# Designing a minibinder for a DUF1376 protein

The target was a DUF1376 domain-containing protein from Gammaproteobacteria.

Target sequence: MSSVSPDALHPLPEPLTPTDCDLSTFAFMPLDVQRLLTSETWVLGSGDERAAAMTLWLASWHQVPAASVPDNDRMLAHLSQCARWDKVKAHVLRGWVKCSDGRLYHPVVAEKALESWVEKLLNAISGATGNARRWGVEVVAADRKLTQ

Starting binder: MNIKDPRTALKELIRLAHEARRTGSRRSIRRLERFYERVMREFAGNPEVRRLARHLFQAFLRLMQ

In silico complex, binder last:
């Protein structure tokens, strides 16, 4: 069973990051210090809850799409690196949003991922990666990745 | 401002979103909304820019809730 109750009359939001949002080459995740330290996750969290939450944010950075994780309890336990995931998961997951692709997204991480993704794409144009088609000349539908 | 350049347009959208979130003011939010609509019009022929702009704007809306 999914960790989120199905509600056929309440459509899920679209994914918070693009399906091709891949930040696997970005070793650094931007972190808003004050937003973190004042968040309910941090302020109201135990040590184990804080560690699992931070680990899940970091793990999501290198998921594709970035800022997402599978809505699967075994996968979440694995990604959080928490031995007692069942004890912490209610607290850790409170800020995550289930989207129409069936994955969970963290809105704060997603905002930073989108900003990093934009920079990645814009820099690739100047870095001679052959990405000029994506920004300057669109000859194929954007959602159909040519040879990708 | 000249928004013909995708880099300029998307960076300005990000800047306005940060300003709107920082201040919470109605004026800053309306400025962001107007700029978003302008980007969507100016880049009607560029699906990738429109897709990124939409995601950025939706991220702002979600964080304001």
């Amino acid at each position: 069973m999914s960790s989120v109750s199905p509600d056929a009359l309440h459509p899920l939001p679209e994914p918070l990051t693009p399906t091709d949002c891949d930040l696997s080459t970005f070793a650094f995740m931007p972190l808003d210090v004050q937003r973190l330290l004042t968040s309910e996750t941090w302020v109201l969290g135990s040590g184990d809850e804080r560690a699992a939450a931070m680990t899940l944010w970091l793990a999501s950075w290198h998921q594709v799409p970035a800022a997402s994780v599978p809505d699967n309890d075994r996968m979440l336990a694995h990604l959080s690196q928490c031995a007692r995931w069942d004890k912490v998961k209610a607290h850790v997951l409170r800020g995550w949003v289930k989207c129409s692709d069936g994955r969970l997204y963290h809105p704060v991480v997603a905002e930073k991922a989108l900003e990093s993704w934009v920079e990645k794409l814009l820099n690739a144009i100047s870095g001679a990666t052959g990405n000029a088609r994506r920004w300057g000349v669109e000859v194929v539908a954007a959602d159909r990745k040519l040879t990708q | 401002m000249n928004i013909k350049d995708p880099r300029t347009a998307l960076k300005e959208l990000i800047r306005l979103a940060h300003e709107a979130r920082r201040t919470g003011s109605r004026r800053s939010i309306r400025r962001l909304e107007r700029f978003y609509e302008r980007v969507m019009r100016e880049f009607a022929g560029n699906p990738e820019v429109r897709r990124l702009a939409r995601h950025l704007f939706q991220a702002f809306l979600r964080l304001m809730q």

Every gain, loss and tie described here, like every structure, was computed rather than measured.

## The faces of binder helices 1 and 3

The first candidate changed Ile14 to Pro in helix 1 of the binder, and the modelled interface deteriorated. Both side chains lay against the target's Glu115, so that contact survived. Proline lacks the backbone NH that a helix uses for hydrogen bonding, and the cost may have come from straining the helix. The starting design remained the parent, the best design so far and the base for the next edits.

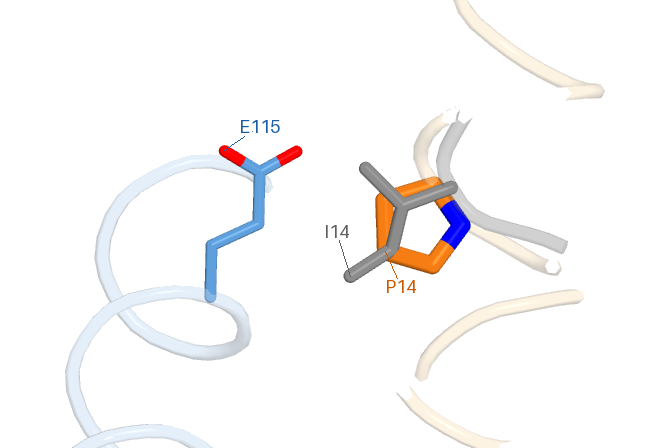
Ile14 to Pro beside the target's Glu115, with the old side chain in gray, the new one in orange and target residues in blue. Throughout, dashed lines are the polar contacts of just the one model drawn; the text goes by what most predictions agree on, which may be fewer bonds.

Arg51 to Tyr and Leu56 to Arg, both in helix 3, came out far behind in the prediction. In the parent, Arg51 formed a salt bridge with the target's Asp20, while Leu56 rested on its Leu114, Glu115 and Val118. The candidate had no reliable binding pose. Putting a charge against that partly greasy patch was a plausible cause, though the edits were not tested separately.

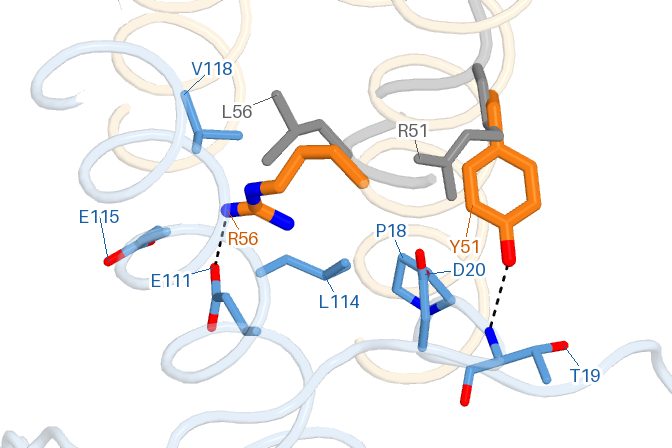
Arg51 to Tyr and Leu56 to Arg, with the target's Asp20, Leu114, Glu115 and Val118.

Pairing Leu56 to Ala with Ala59 to Arg also had a strongly negative predicted effect. Alanine offered much less surface than leucine, and arginine put a long, charged chain where Ala59 had only grazed the target's Glu111 and Leu114. Either could explain why no trustworthy complex emerged.

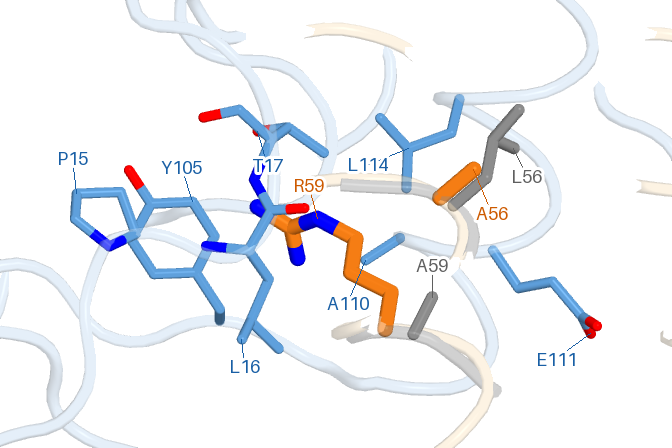
Ala59 to Arg and Leu56 to Ala, laid onto the parent's pose near the target's Leu16, Glu111 and Leu114.

## The ends of helix 3 and the rim of the interface

The calculation disfavored Arg62 to Glu. Near the end of helix 3, arginine had leaned on the target's Leu16. Glutamate touched both Leu16 and Pro107, and the binder shifted. A carboxylate may have been a poor match for these nonpolar neighbors.

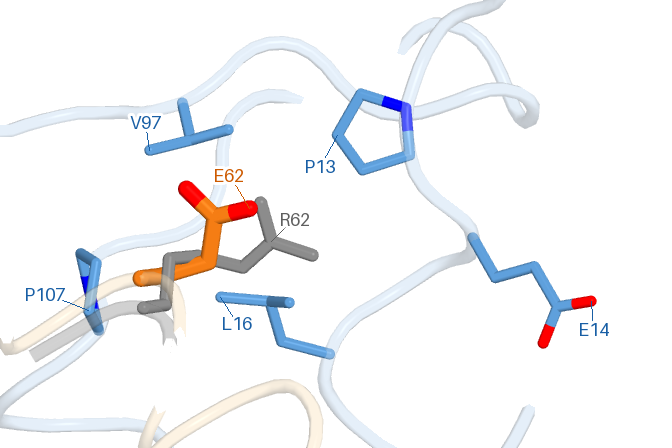
Arg62 to Glu near the target's Leu16 and Pro107.

With Glu48 to Leu and Arg62 to Val, the prediction was essentially unchanged. At the start of helix 3, Leu48 gave up a salt bridge to the target's Arg134 and only brushed its Leu121 and Ile125. Val62 met the target's Leu16 and Pro107, a natural setting for a nonpolar side chain. Neither original charge appeared essential, although a gain could have masked a loss, and the parent was kept.

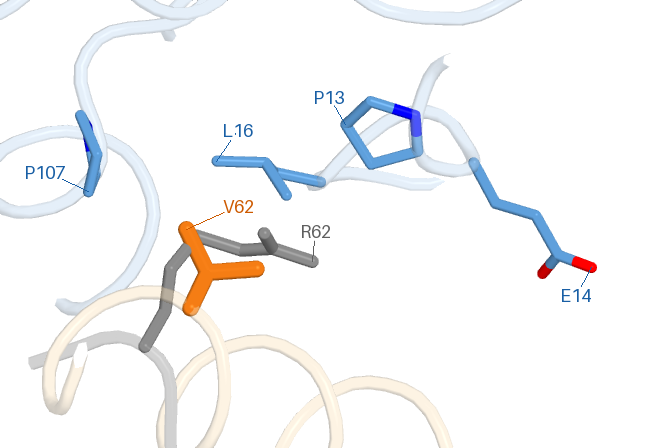
Arg62 to Val beside the target's Leu16 and Pro107.

Glu48 to Gly with Leu56 to Lys was predicted to bind much more weakly, and the binder could not be placed with confidence. Glycine removed the side chain that paired with the target's Arg134 and tends to loosen helices. Lysine brought a charge to the spot facing the target's Leu114 and Val118. Since Glu48 had been replaceable before, suspicion fell more on position 56.

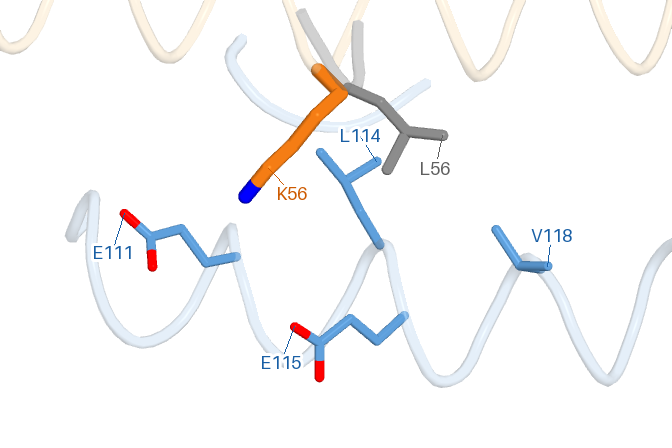
Leu56 to Lys with the target's Leu114, Glu115 and Val118.

The candidate carrying Arg21 to Pro and Glu48 to Gln came out behind in the prediction. In helix 1, Arg21 had formed a salt bridge with the target's Glu111, despite lying near its positively charged Arg35 and Lys112. Proline made no lasting contact, while Gln48 traded the target's Arg134 for Thr147. Two lost salt bridges and a proline in a helix left several possible causes.

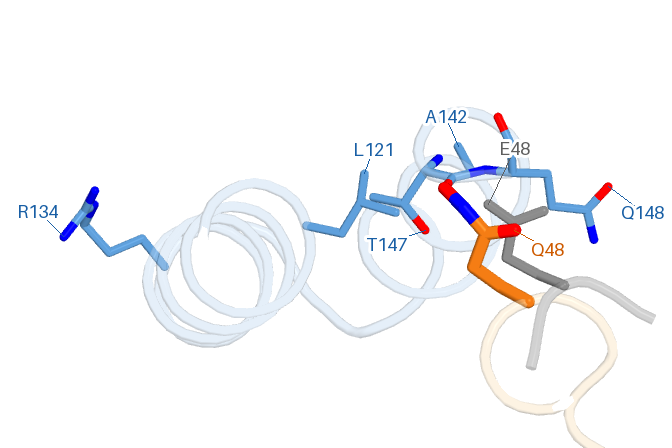
Glu48 to Gln among the target's Leu121, Arg134 and Thr147.

Ile14 to Gln together with Arg51 to Ser made little difference to the modelled interface. Glutamine still lay against the target's Glu115, suggesting that position 14 could accept a polar side chain of similar bulk. Serine lost the salt bridge to the target's Asp20 and found no replacement, so that bridge seemed dispensable in this pairing. Neither edit was retained.

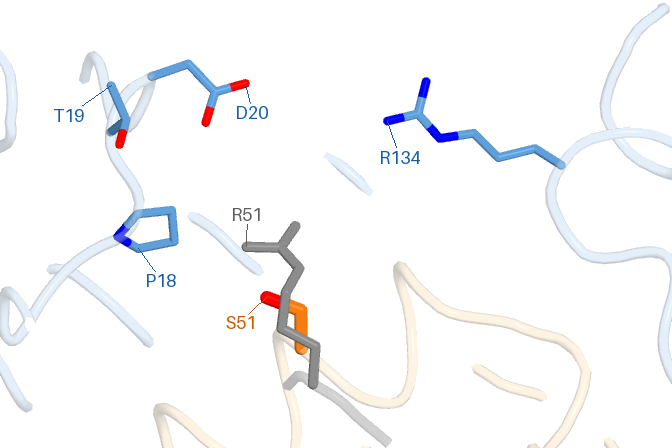
Arg51 to Ser near the target's Pro18 and Asp20.

For Gln58 to Phe, in helix 3, the predicted effect was negative. Neither side chain held a consistent contact with the target. The binder moved, and its Phe60 came to rest on the target's Glu111, but these contacts did not explain the decline.

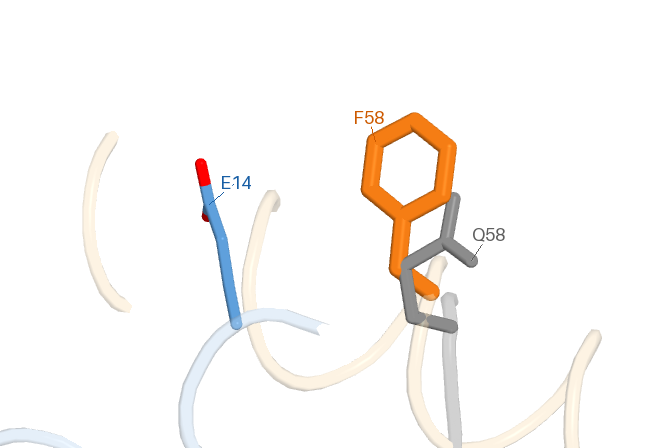
Gln58 to Phe near the target's Glu14.

Leu56 to Ile with Arg62 to His was heavily disfavored by the calculation, leaving no dependable pose. The original residues had contacted the target around Val118 and Leu16, respectively. Isoleucine is as greasy as leucine but branches closer to the backbone, so shape may have mattered at position 56. Histidine's share of the loss was unknown.

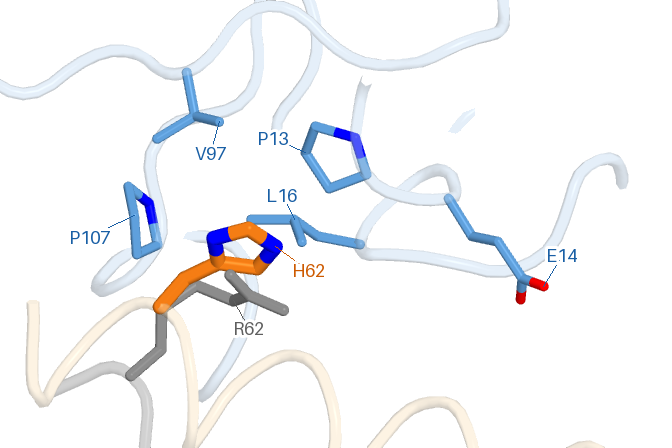
Arg62 to His near the target's Leu16, Val97 and Pro107.

## Around the target's Val118 and Glu119

Changing Leu10 to Met in helix 1 made the modelled interface deteriorate. Both residues sat against the target's Val118, but the pose shifted, and the binder's His18 gained a hydrogen bond to the target's Glu111. Compact leucine may have seated the helix better than flexible methionine.

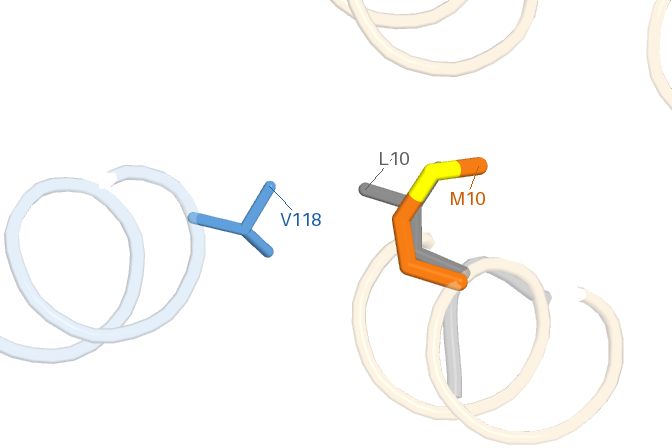
Leu10 to Met at the target's Val118, with the old binder laid onto the new pose.

Arg54 to Lys left the prediction about level and was not adopted. This helix 3 edit preserved the positive charge, and although the pose moved, neither residue engaged the target consistently.

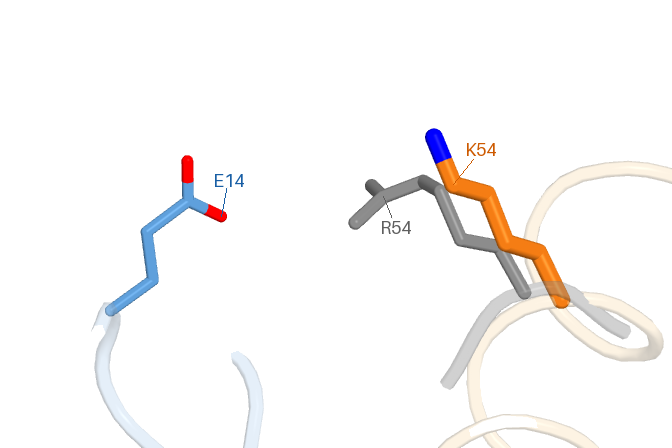
Arg54 to Lys near the target's Glu14.

Lys11 to His with Pro47 to Ala was predicted to bind more tightly. In helix 1, Lys11 had formed a salt bridge with the target's Glu119. Histidine instead hydrogen-bonded to that glutamate and packed against it, perhaps making a closer fit. Position 47 had no regular target contact before or after, though alanine could have affected the start of helix 3. The credit could not be divided, and both edits passed into the new parent.

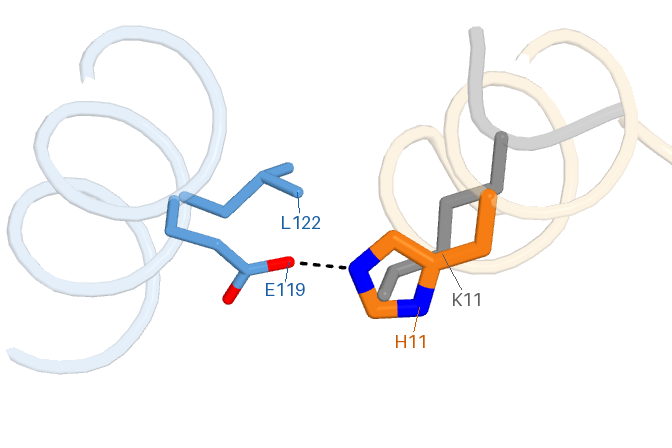
Lys11 to His beside the target's Glu119 and Leu122.

Against this parent, Ile14 to Ala plus Arg21 to Tyr came out far behind in the prediction. Alanine shortened the side chain facing the target's Glu115, and tyrosine lacked the charge that had paired with its Glu111. With no credible pose to inspect, either loss remained a possible explanation.

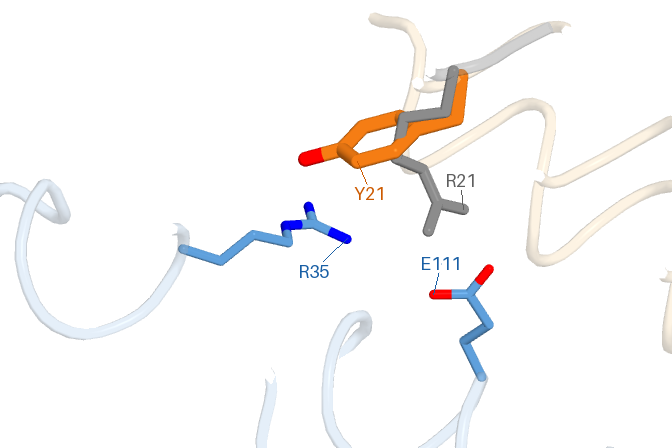
Arg21 to Tyr, laid onto the parent's pose near the target's Arg35 and Glu111.

The modelled interface deteriorated sharply with Asp5 to Met and His11 to Tyr, and the binder's placement became uncertain. Asp5, in a loop, had made no stable target contact, whereas His11 had hydrogen-bonded to the target's Glu119. Tyrosine's longer reach may have spoiled that geometry, though an effect from the loop could not be excluded.

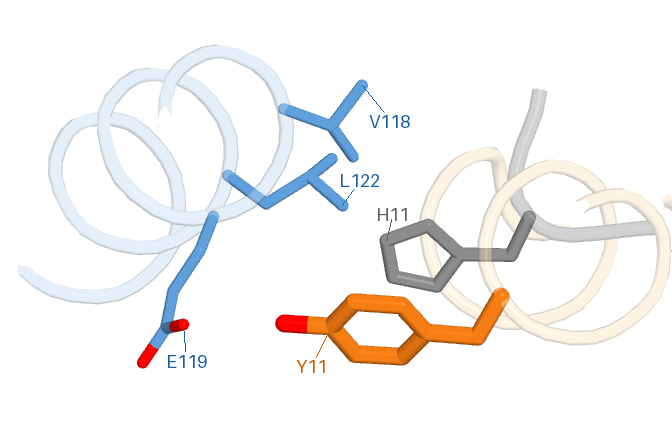
His11 to Tyr with the target's Val118, Glu119 and Leu122.

## Around the target's Leu16 and Pro107

Ile14 to Ser combined with Leu63 to Phe had a large negative predicted effect. Serine reduced the bulk facing the target's Glu115. At the end of helix 3, phenylalanine introduced a rigid ring where leucine had nestled against the target's Pro107, Val108 and Glu111. No convincing pose resulted, perhaps from too little packing at one site or crowding at the other.

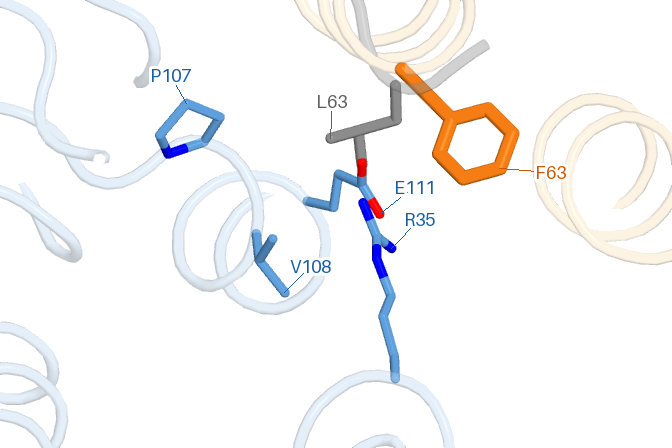
Leu63 to Phe among the target's Arg35, Pro107, Val108 and Glu111.

Gln58 to Arg was roughly neutral in the calculation. Where glutamine had no steady partner, arginine formed a salt bridge with the target's Glu14 and a hydrogen bond to the backbone of its Pro15. Polar contacts at an interface's edge compete with water, which may be why these added so little. The parent stayed as it was.

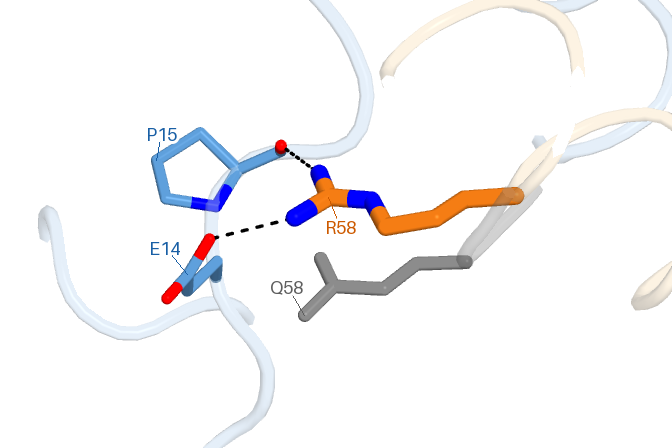
Gln58 to Arg with the target's Glu14 and Pro15.

With Ala59 to Ile, the modelled interface improved. Alanine had scarcely reached the target's Glu111 and Leu114, but isoleucine packed against both, along with Leu16, Pro107 and Ala110. It appeared to fill a largely nonpolar hollow beside helix 3. Neighboring contacts adjusted: the binder's Arg51 and His55 gained packing on the target's Pro18 and Thr17, respectively. Meanwhile, the binder's Arg51 and Leu52 left the target's Trp117, and Leu56 left its Leu114. This edit was carried forward.

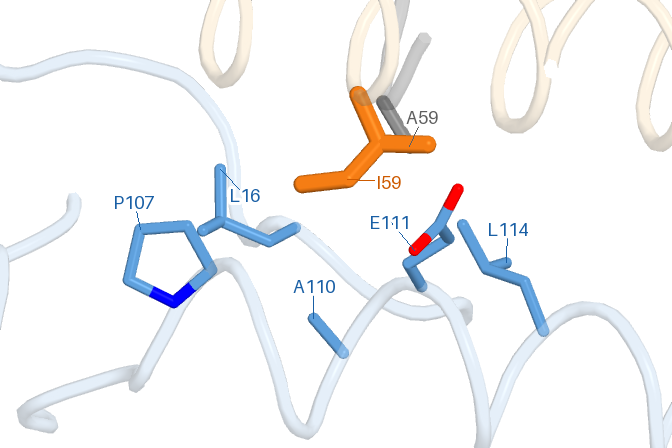
Ala59 to Ile among the target's Leu16, Pro107, Ala110, Glu111 and Leu114.

## What the target wants from a binder

The best design combined Lys11 to His, Pro47 to Ala and Ala59 to Ile. It came out far ahead of the start in the prediction, with a confidently modelled interface.

Final binder: MNIKDPRTALHELIRLAHEARRTGSRRSIRRLERFYERVMREFAGNAEVRRLARHLFQIFLRLMQ

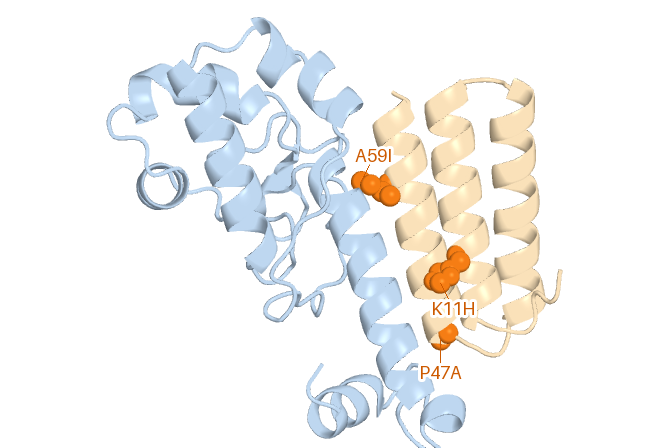
The final complex, with the target in pale blue, the binder in pale orange and side chains that differ from the start as orange spheres.

The predictions favor well-fitted aliphatic side chains on the target's nonpolar surface. The clearest case is the binder's Ile59, a gain from a single edit, in the hollow bounded by the target's Leu16, Pro107, Ala110 and Leu114. Leucine is preferred to methionine at binder position 10, against the target's Val118. The binder's Leu52 and Leu63 extend this packing, and His55 covers the target's Thr17, Pro18 and Leu114. Leu56 also seems worth keeping, although it was not among the main final contacts: all its replacements fared much worse in the calculation, but always alongside another edit.

Along helix 1, the favored design answers the target's glutamates with polar partners: Arg7 and His11 for Glu119, His18 for Glu115, and Arg21 for Glu111. His11 was favored in company with Ala47, while Arg7 and His18 were never varied. Position 14 appears to suit a medium-sized side chain such as isoleucine or glutamine, though the evidence against smaller ones came from paired edits.

The predictions argue against proline within helix 1, glutamate at binder position 62 and phenylalanine at 58. They more tentatively discourage larger aromatic rings at 11 and 63. Salt bridges at the rim, from positions 48, 51 and 58, seem to matter less than close packing in the middle.